# Reading a minibinder's interface with a suppressor of fused domain protein

The target, a suppressor of fused domain protein from Micromonosporaceae: MNINAVFDWNARIVTAVAEQSDVGDVVAEDLVTHLESTLGPMEGGWSKTDSGVPLPVQVARFRDAPGQGLTSFVTLGLSNHEVMLSGGRPARAELILSCWNRDRDLGVPALLSVVAGDLIKSAKLPSRGGILGPAGQLFAGSRLSALYFSVPIFFPAEFGAWKGSAPPTILIQLIPITEDEAALVRERGWNEFEDHLERRDPDLFDLRRESSLI

The starting binder, 65 residues long: MKLSDYSFRERIRAYLLALIKAFSEGEEGSYEERLKEMAKEFLDFFSSKEEAKEILEEMGVDYDD

The predicted pose of the binder on its target:
């Protein structure tokens, strides 16, 4: 099933600016502890839209993670829901997306909440190499139009699995990509795409980057 | 910060190994059988056949079953 078939990012994304009064209260506190052990103190979070509508999950923000000048956003509460891996094994997940500080106000929390909501509905976790989209701009004025499901390579290995849930929670790195990059994955497979990324070394934290195929 | 600032493939292998071990923690059945089952799922989900072979060799488990 193509999880992307009904996406229009511009129609689906709602700006999330709600205050953090209850961020973390509806998830196990040891998830936040797991995140903070690698990402540093949680800086802020989102639980509602500007109009007060609850998001499907909360989103937390971490400063200078994975490194100086970078911001990471992580979902809190997707792991309250089982999802199925492609082989049928149940797992739990949370999503992480990282960007340069200059891009941190482009709407990543709303994007993550939409994706998490869709994963809760489908109860299926895309494999490494899975793509959501392309479905129009992810961010205003950006050529990025799809999300690539990857491993959190920018973080230590122990970050990638939180064992406080049953089944364990897998941390999934979402990487924004362009339409022609998404086409490359579909045409040549994710392994060749990752070899391409390694060779071209594009700035994956730049939410306004050009395609790595130019 | 770029992919070239990281040992990209080494980080991937370490992450996959951590996942296999986390999902294989359990007291039932042969440890080797549980590792084989997890490797099959991670071949389908997280890794290429070559990556899975490398991880299983590091763990001391025969891949080609």
């Amino acid at each position: 099933m193509n999880i992307n078939a009904v996406f229009d990012w511009n129609a689906r994304i709602v700006t999330a600016v709600a205050e953090q009064s209850d961020v973390g209260d509806v998830v196990a506190e040891d998830l936040v502890t797991h995140l903070e052990s690698t990402l540093g103190p949680m800086e802020g979070g989102w639980s509602k839209t500007d109009s007060g509508v609850p998001l499907p999950v909360q989103v937390a923000r971490f400063r200078d993670a994975p490194g100086q000048g970078l911001t990471s956003f992580v979902t809190l509460g997707l792991s309250n829901h089982e999802v199925m891996l492609s082989g049928g094994r149940p797992a739990r997940a949370e999503l992480i997306l990282s960007c340069w500080n200059r891009d941190r106000d482009l709407g990543v929390p709303a994007l993550l909440s939409v994706v998490a909501g869709d994963l809760i509905k489908s109860a299926k976790l895309p494999s490494r190499g899975g793509i959501l989209g392309p479905a129009g701009q992810l961010f205003a004025g950006s050529r990025l139009s799809a999300l690539y499901f990857s491993v959190p390579i920018f973080f230590p290995a122990e970050f990638g699995a939180w064992k406080g849930s049953a089944p364990p929670t897998i941390l999934i790195q979402l990487i924004p990509i362009t339409e022609d990059e998404a086409a490359l994955v579909r045409e040549r497979g994710w392994n060749e795409f990752e070899d391409h990324l390694e060779r071209r070394d594009p700035d994956l934290f730049d939410l306004r980057r050009e395609s790595s195929l130019i | 910060m770029k992919l070239s600032d990281y040992s990209f493939r080494e980080r991937i292998r370490a992450y996959l190994l951590a996942l296999i071990k986390a999902f294989s923690e359990g007291e039932e059945g042969s440890y080797e059988e549980r590792l084989k089952e997890m490797a099959k799922e991670f071949l389908d989900f997280f890794s290429s056949k070559e990556e899975a072979k490398e991880i299983l060799e590091e763990m001391g488990v025969d891949y080609d079953d």

The site ran from the target's F154, L197 and D201, which met the binder's N-terminal loop, across V151 to I170, which met helix 1. The target's L85, R89 and R128 faced helix 2. All structures and changes in binding here were computed, and none was measured. Every substitution was made in the binder, on the best sequence so far, called the working design.

## 1. Positions 4 and 41

With S4→N and E41→K, one would expect weaker binding than at the start. In the loop, N4 still hydrogen-bonded to target D201. On helix 2, however, a salt bridge to target R89 became a meeting of positive charges, the likelier cause. Both substitutions were dropped.

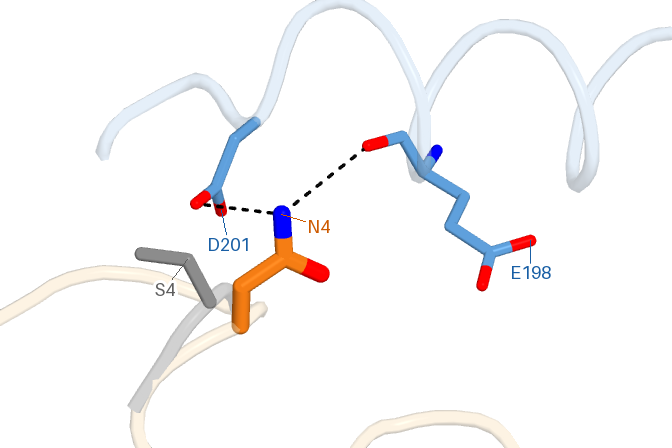
S4→N beside target E198 and D201, with the old side chain gray, the new one orange and target residues blue. The close-ups each come from a single predicted structure, whose polar contacts are dashed; only those that persist from model to model count as bonds in the text.

## 2. Positions 14, 25 and 44

For A14→R, E25→R and D44→K, the prediction was worse binding. Positions 14 and 44 hardly engaged the target before or after. R25, on helix 1, still touched target K163 but could not form the salt bridge, and binder L3 also shifted its contacts. The working design stood.

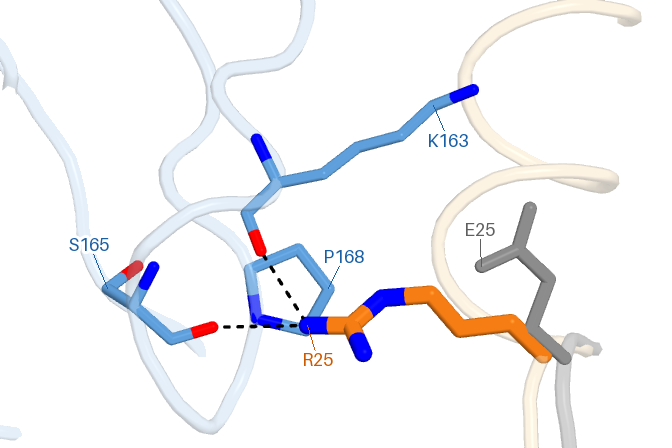
E25→R with target K163, S165 and P168.

## 3. Positions 15, 23 and 41

The computed effect of Y15→D, F23→Y and E41→H was unfavorable, and they were discarded. Binder Y15 had rested on target V151 and P152, F23 on P168 and I170, and E41 had paired with R89. The variant could not be placed reliably, so its contacts offered no explanation.

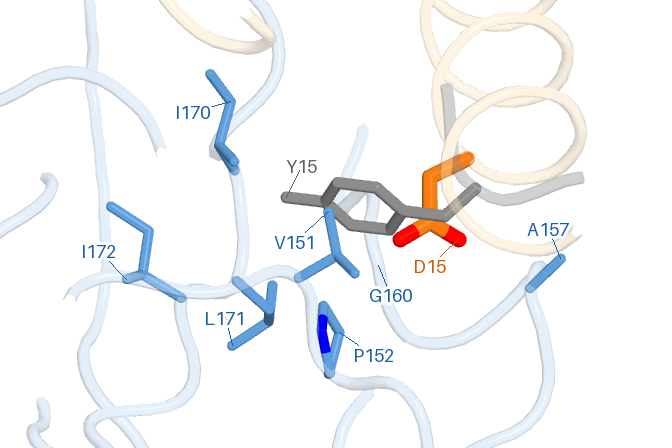
Y15→D with target V151, P152, G160 and L171.

## 4. Positions 3, 8 and 41

The modelled interaction was essentially unaffected by L3→I, F8→L and E41→Q, so none was kept. I3 held target L197 and L204 but released I153 and F154, while L8 still touched I153. Q41 replaced the salt bridge to target R89 with a hydrogen bond, suggesting that a neutral partner could serve there.

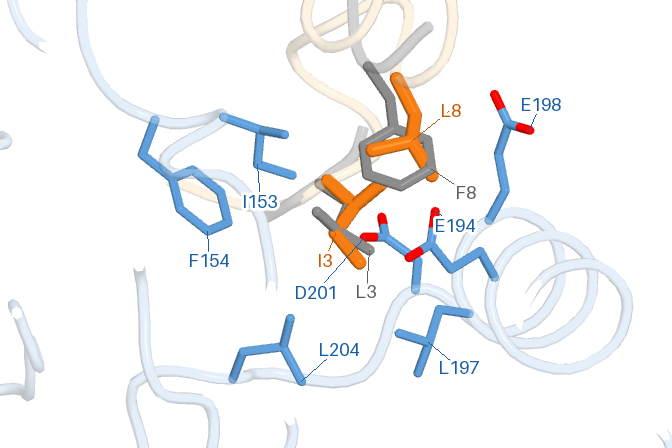
L3→I and F8→L with target I153, F154, L197 and L204.

## 5. Positions 6, 23 and 45

Introduced together, Y6→M, F23→W and F45→Q produced a large predicted loss and were abandoned. Three aromatic contacts changed at once: binder Y6 on target F154, F23 on P168 and I170, and F45 on L85 and S127. No trustworthy arrangement emerged to show which mattered.

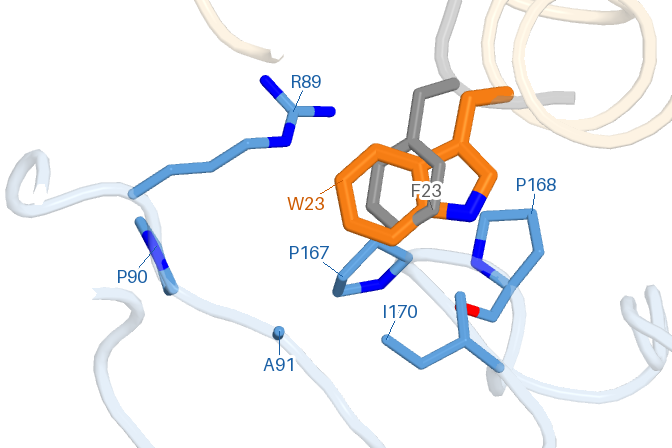
F23→W with target R89, A91, P168 and I170.

## 6. Positions 15, 19 and 26

One would expect Y15→Q, L19→I and G26→Q, all on helix 1, to tighten binding. Q15 kept tyrosine's packing on target V151 and P152 and hydrogen-bonded to the backbone of P152, F155, P156 and G160. I19 retained target I170. Where glycine had made no lasting contact, Q26 bonded to the backbone of target K163 and S165.

Glutamine's amide both donates and accepts hydrogen bonds, which plausibly suited these exposed loops, though no substitution was tested alone. This became the working design.

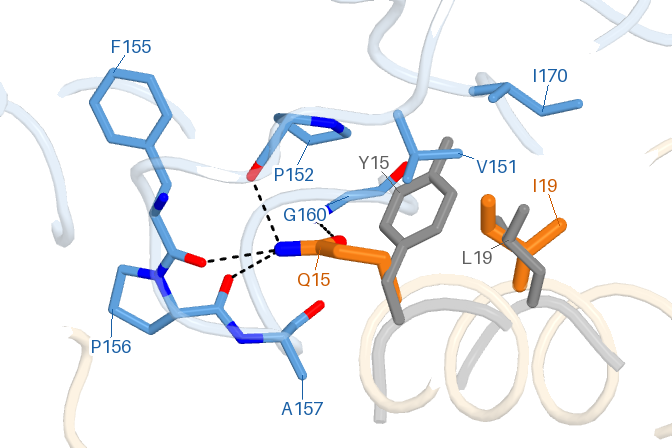
Y15→Q and L19→I with target V151, P152, F155, G160 and I170.

## 7. Positions 23 and 42

For F23→I with F42→Y, the forecast was weaker binding. Binder F23 had spanned target R89, A91, P168 and I170, whereas isoleucine reached only P168. On helix 2, Y42 added target R89 and I170 to its L85 contact, apparently without compensating. Neither was retained.

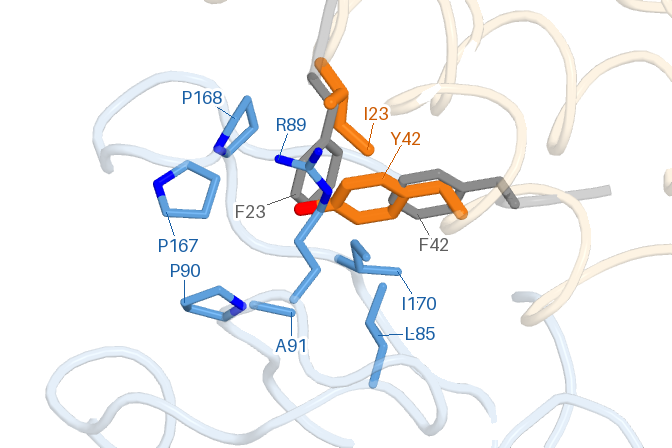
F23→I and F42→Y with target L85, R89, P168 and I170.

## 8. Positions 8, 25 and 41

F8→A, E25→R and E41→Q had an unfavorable predicted effect and were set aside. Alanine gave up the ring's packing on target I153 and E194, and R25 again forfeited the bridge to K163. Q41 hydrogen-bonded to target R89 as in design 4, making the other two the stronger suspects.

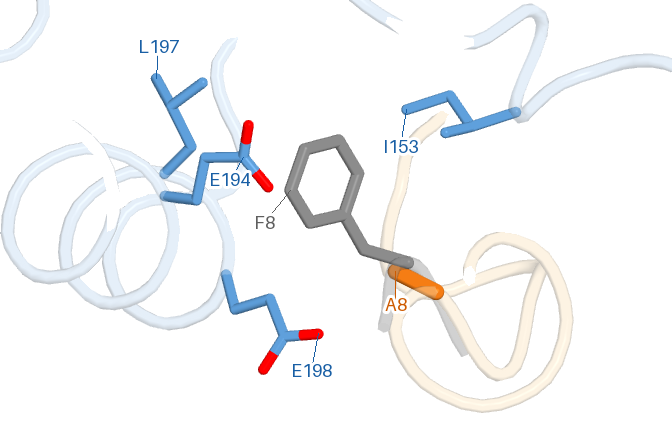
F8→A with target I153, E194 and E198.

## 9. Position 16

The computed interaction was about the same with L16→A. This helix 1 leucine had only grazed target R128 and V151, so alanine, which made no stable contact, probably had little to lose. The working design kept leucine.

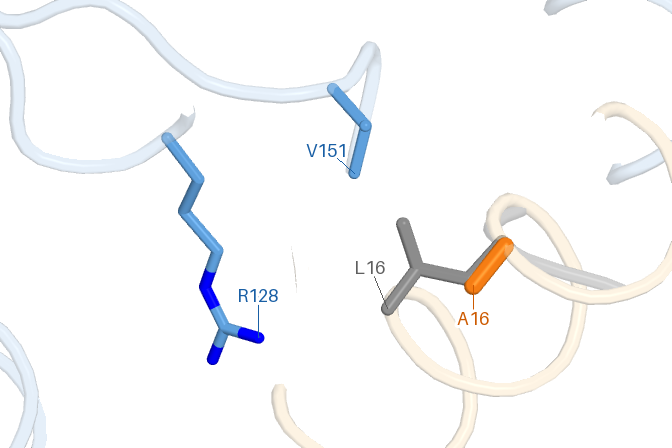
L16→A with target R128 and V151.

## 10. Positions 11, 15 and 19

R11→Y, Q15→F and I19→W produced a predicted loss in binding and were dropped. Y11 packed widely on target residues between V151 and A157, where arginine had scarcely touched, and W19 added G160 and A161. But F15 could not make glutamine's backbone hydrogen bonds, which may have outweighed the extra packing.

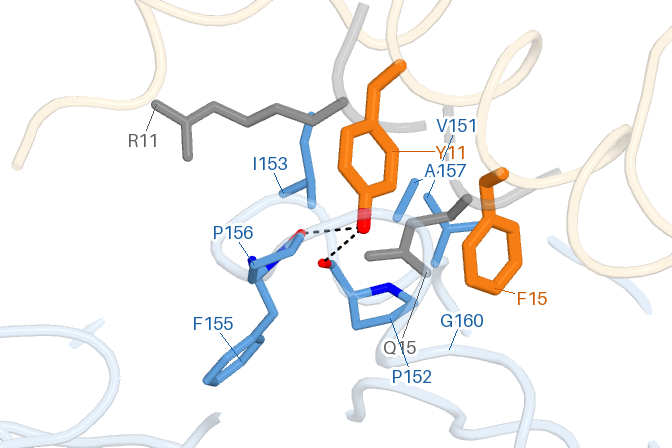
Q15→F and R11→Y with target V151, P152, F155 and A157.

## 11. Positions 23 and 45

With F23→Y and F45→A, one would expect tighter binding. Y23 kept a ring on target P168 and I170 and added hydrogen bonds to the backbone of R92 and P168, plausibly through its hydroxyl. A45 surrendered packing on target L85 and S127 but made a backbone-to-backbone bond with R128. The pair entered the working design, sharing the credit.

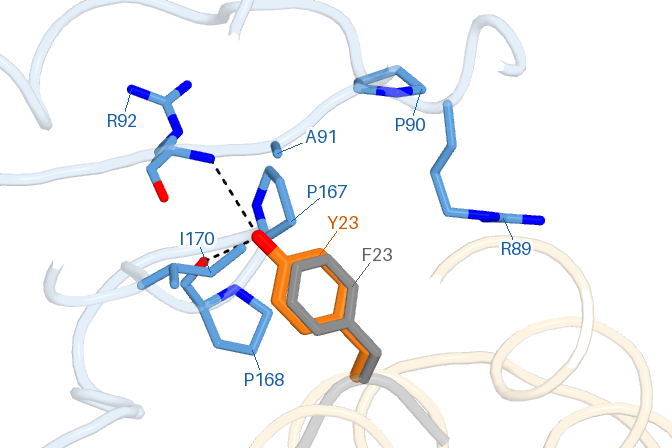
F23→Y with target A91, R92, P168 and I170.

## 12. Position 46

For F46→L, the call was weaker predicted binding. Leucine preserved this helix 2 position's backbone bond to target R128 but lost the packing on S127, R128 and V151. The larger ring was probably needed to fill that space, and it stayed.

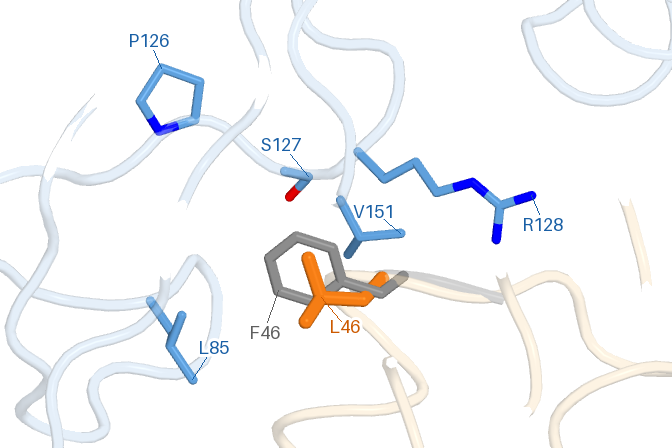
F46→L with target S127, R128 and V151.

## 13. Position 16

The modelled effect of L16→E was unfavorable, although glutamate formed a salt bridge with target R128 where leucine had barely reached. Since alanine had been tolerated, the cost may have come from shedding water around a charge near target V151. Binder Q26 also lost its bond to target K163. Leucine remained.

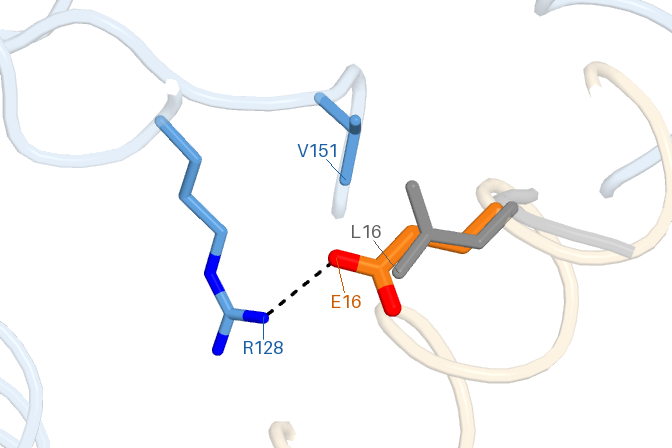
L16→E with target R128 and V151.

## 14. Positions 7 and 11

The predicted interaction hardly changed with S7→T and R11→Q. Loop position 7 stayed clear of the target. Q11 only brushed target I153 and F155, losing arginine's bond to the F155 backbone at no evident cost. Neither was carried forward.

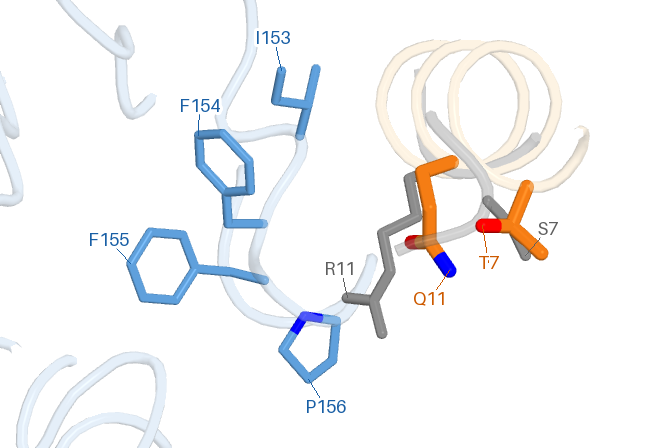
R11→Q and S7→T with target I153, F154 and F155.

## 15. Position 42

F42→L produced a predicted gain in binding and joined the working design. Leucine touched target L85 and I170 only lightly, where the ring had packed on both. Meanwhile binder F46 reached target I170 and binder S48 met target W190, so the smaller side chain may have let its neighbors settle.

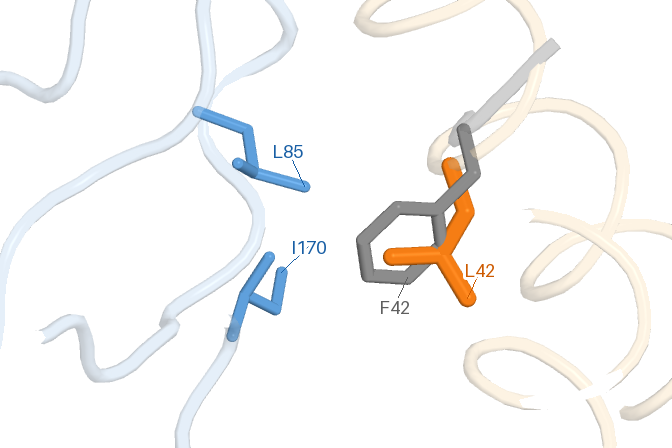
F42→L with target L85 and I170.

## 16. Positions 8, 9 and 11

One would expect F8→L, R9→K and R11→Q to bind more tightly, and all three were kept. L8 retained only target E198, while Q11 kept the bond to the F155 backbone and packed on I153. K9 left the interface, ending arginine's closeness to the positive target R128 but also its salt bridges to E194 and D195. Relieved repulsion was a possibility, but the contacts did not clearly explain the gain.

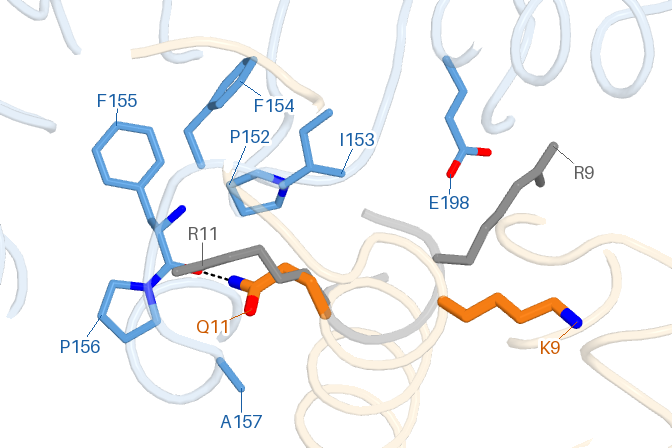
R11→Q and R9→K with target I153, F155 and E198.

## What the target asked of a binder

Design 16 was the best overall, with a confidently modelled interface and far better predicted binding than the start. It carried F8→L, R9→K, R11→Q, Y15→Q, L19→I, F23→Y, G26→Q, F42→L and F45→A.

Its sequence: MKLSDYSLKEQIRAQLLAIIKAYSEQEEGSYEERLKEMAKELLDAFSSKEEAKEILEEMGVDYDD

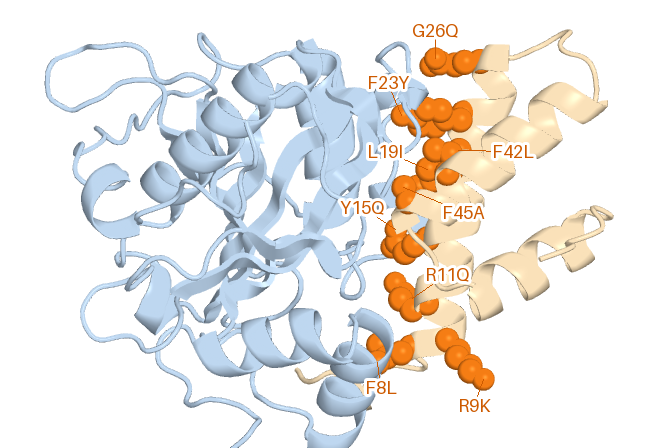
The final complex, with the target pale blue, the binder pale orange and side chains that differ from the start as orange spheres.

The predictions favored glutamines at binder positions 15 and 26, bonding to the target's loop backbone, and tyrosine at 23, lying on target P168 and I170, although these arrived with other substitutions. Single changes gave firmer evidence for phenylalanine at 46, against target V151, and the smaller leucine at 42. Alanine sufficed at 45. The binder's N-terminal loop stayed anchored by hydrophobic packing on target F154 and L197 and by hydrogen bonds to D201.

The predictions also favored keeping binder glutamates 25 and 41 opposite target K163 and R89. They argued against positive charges at those positions, glutamate at 16, and crowding positions 11, 15 and 19 with aromatic rings all at once.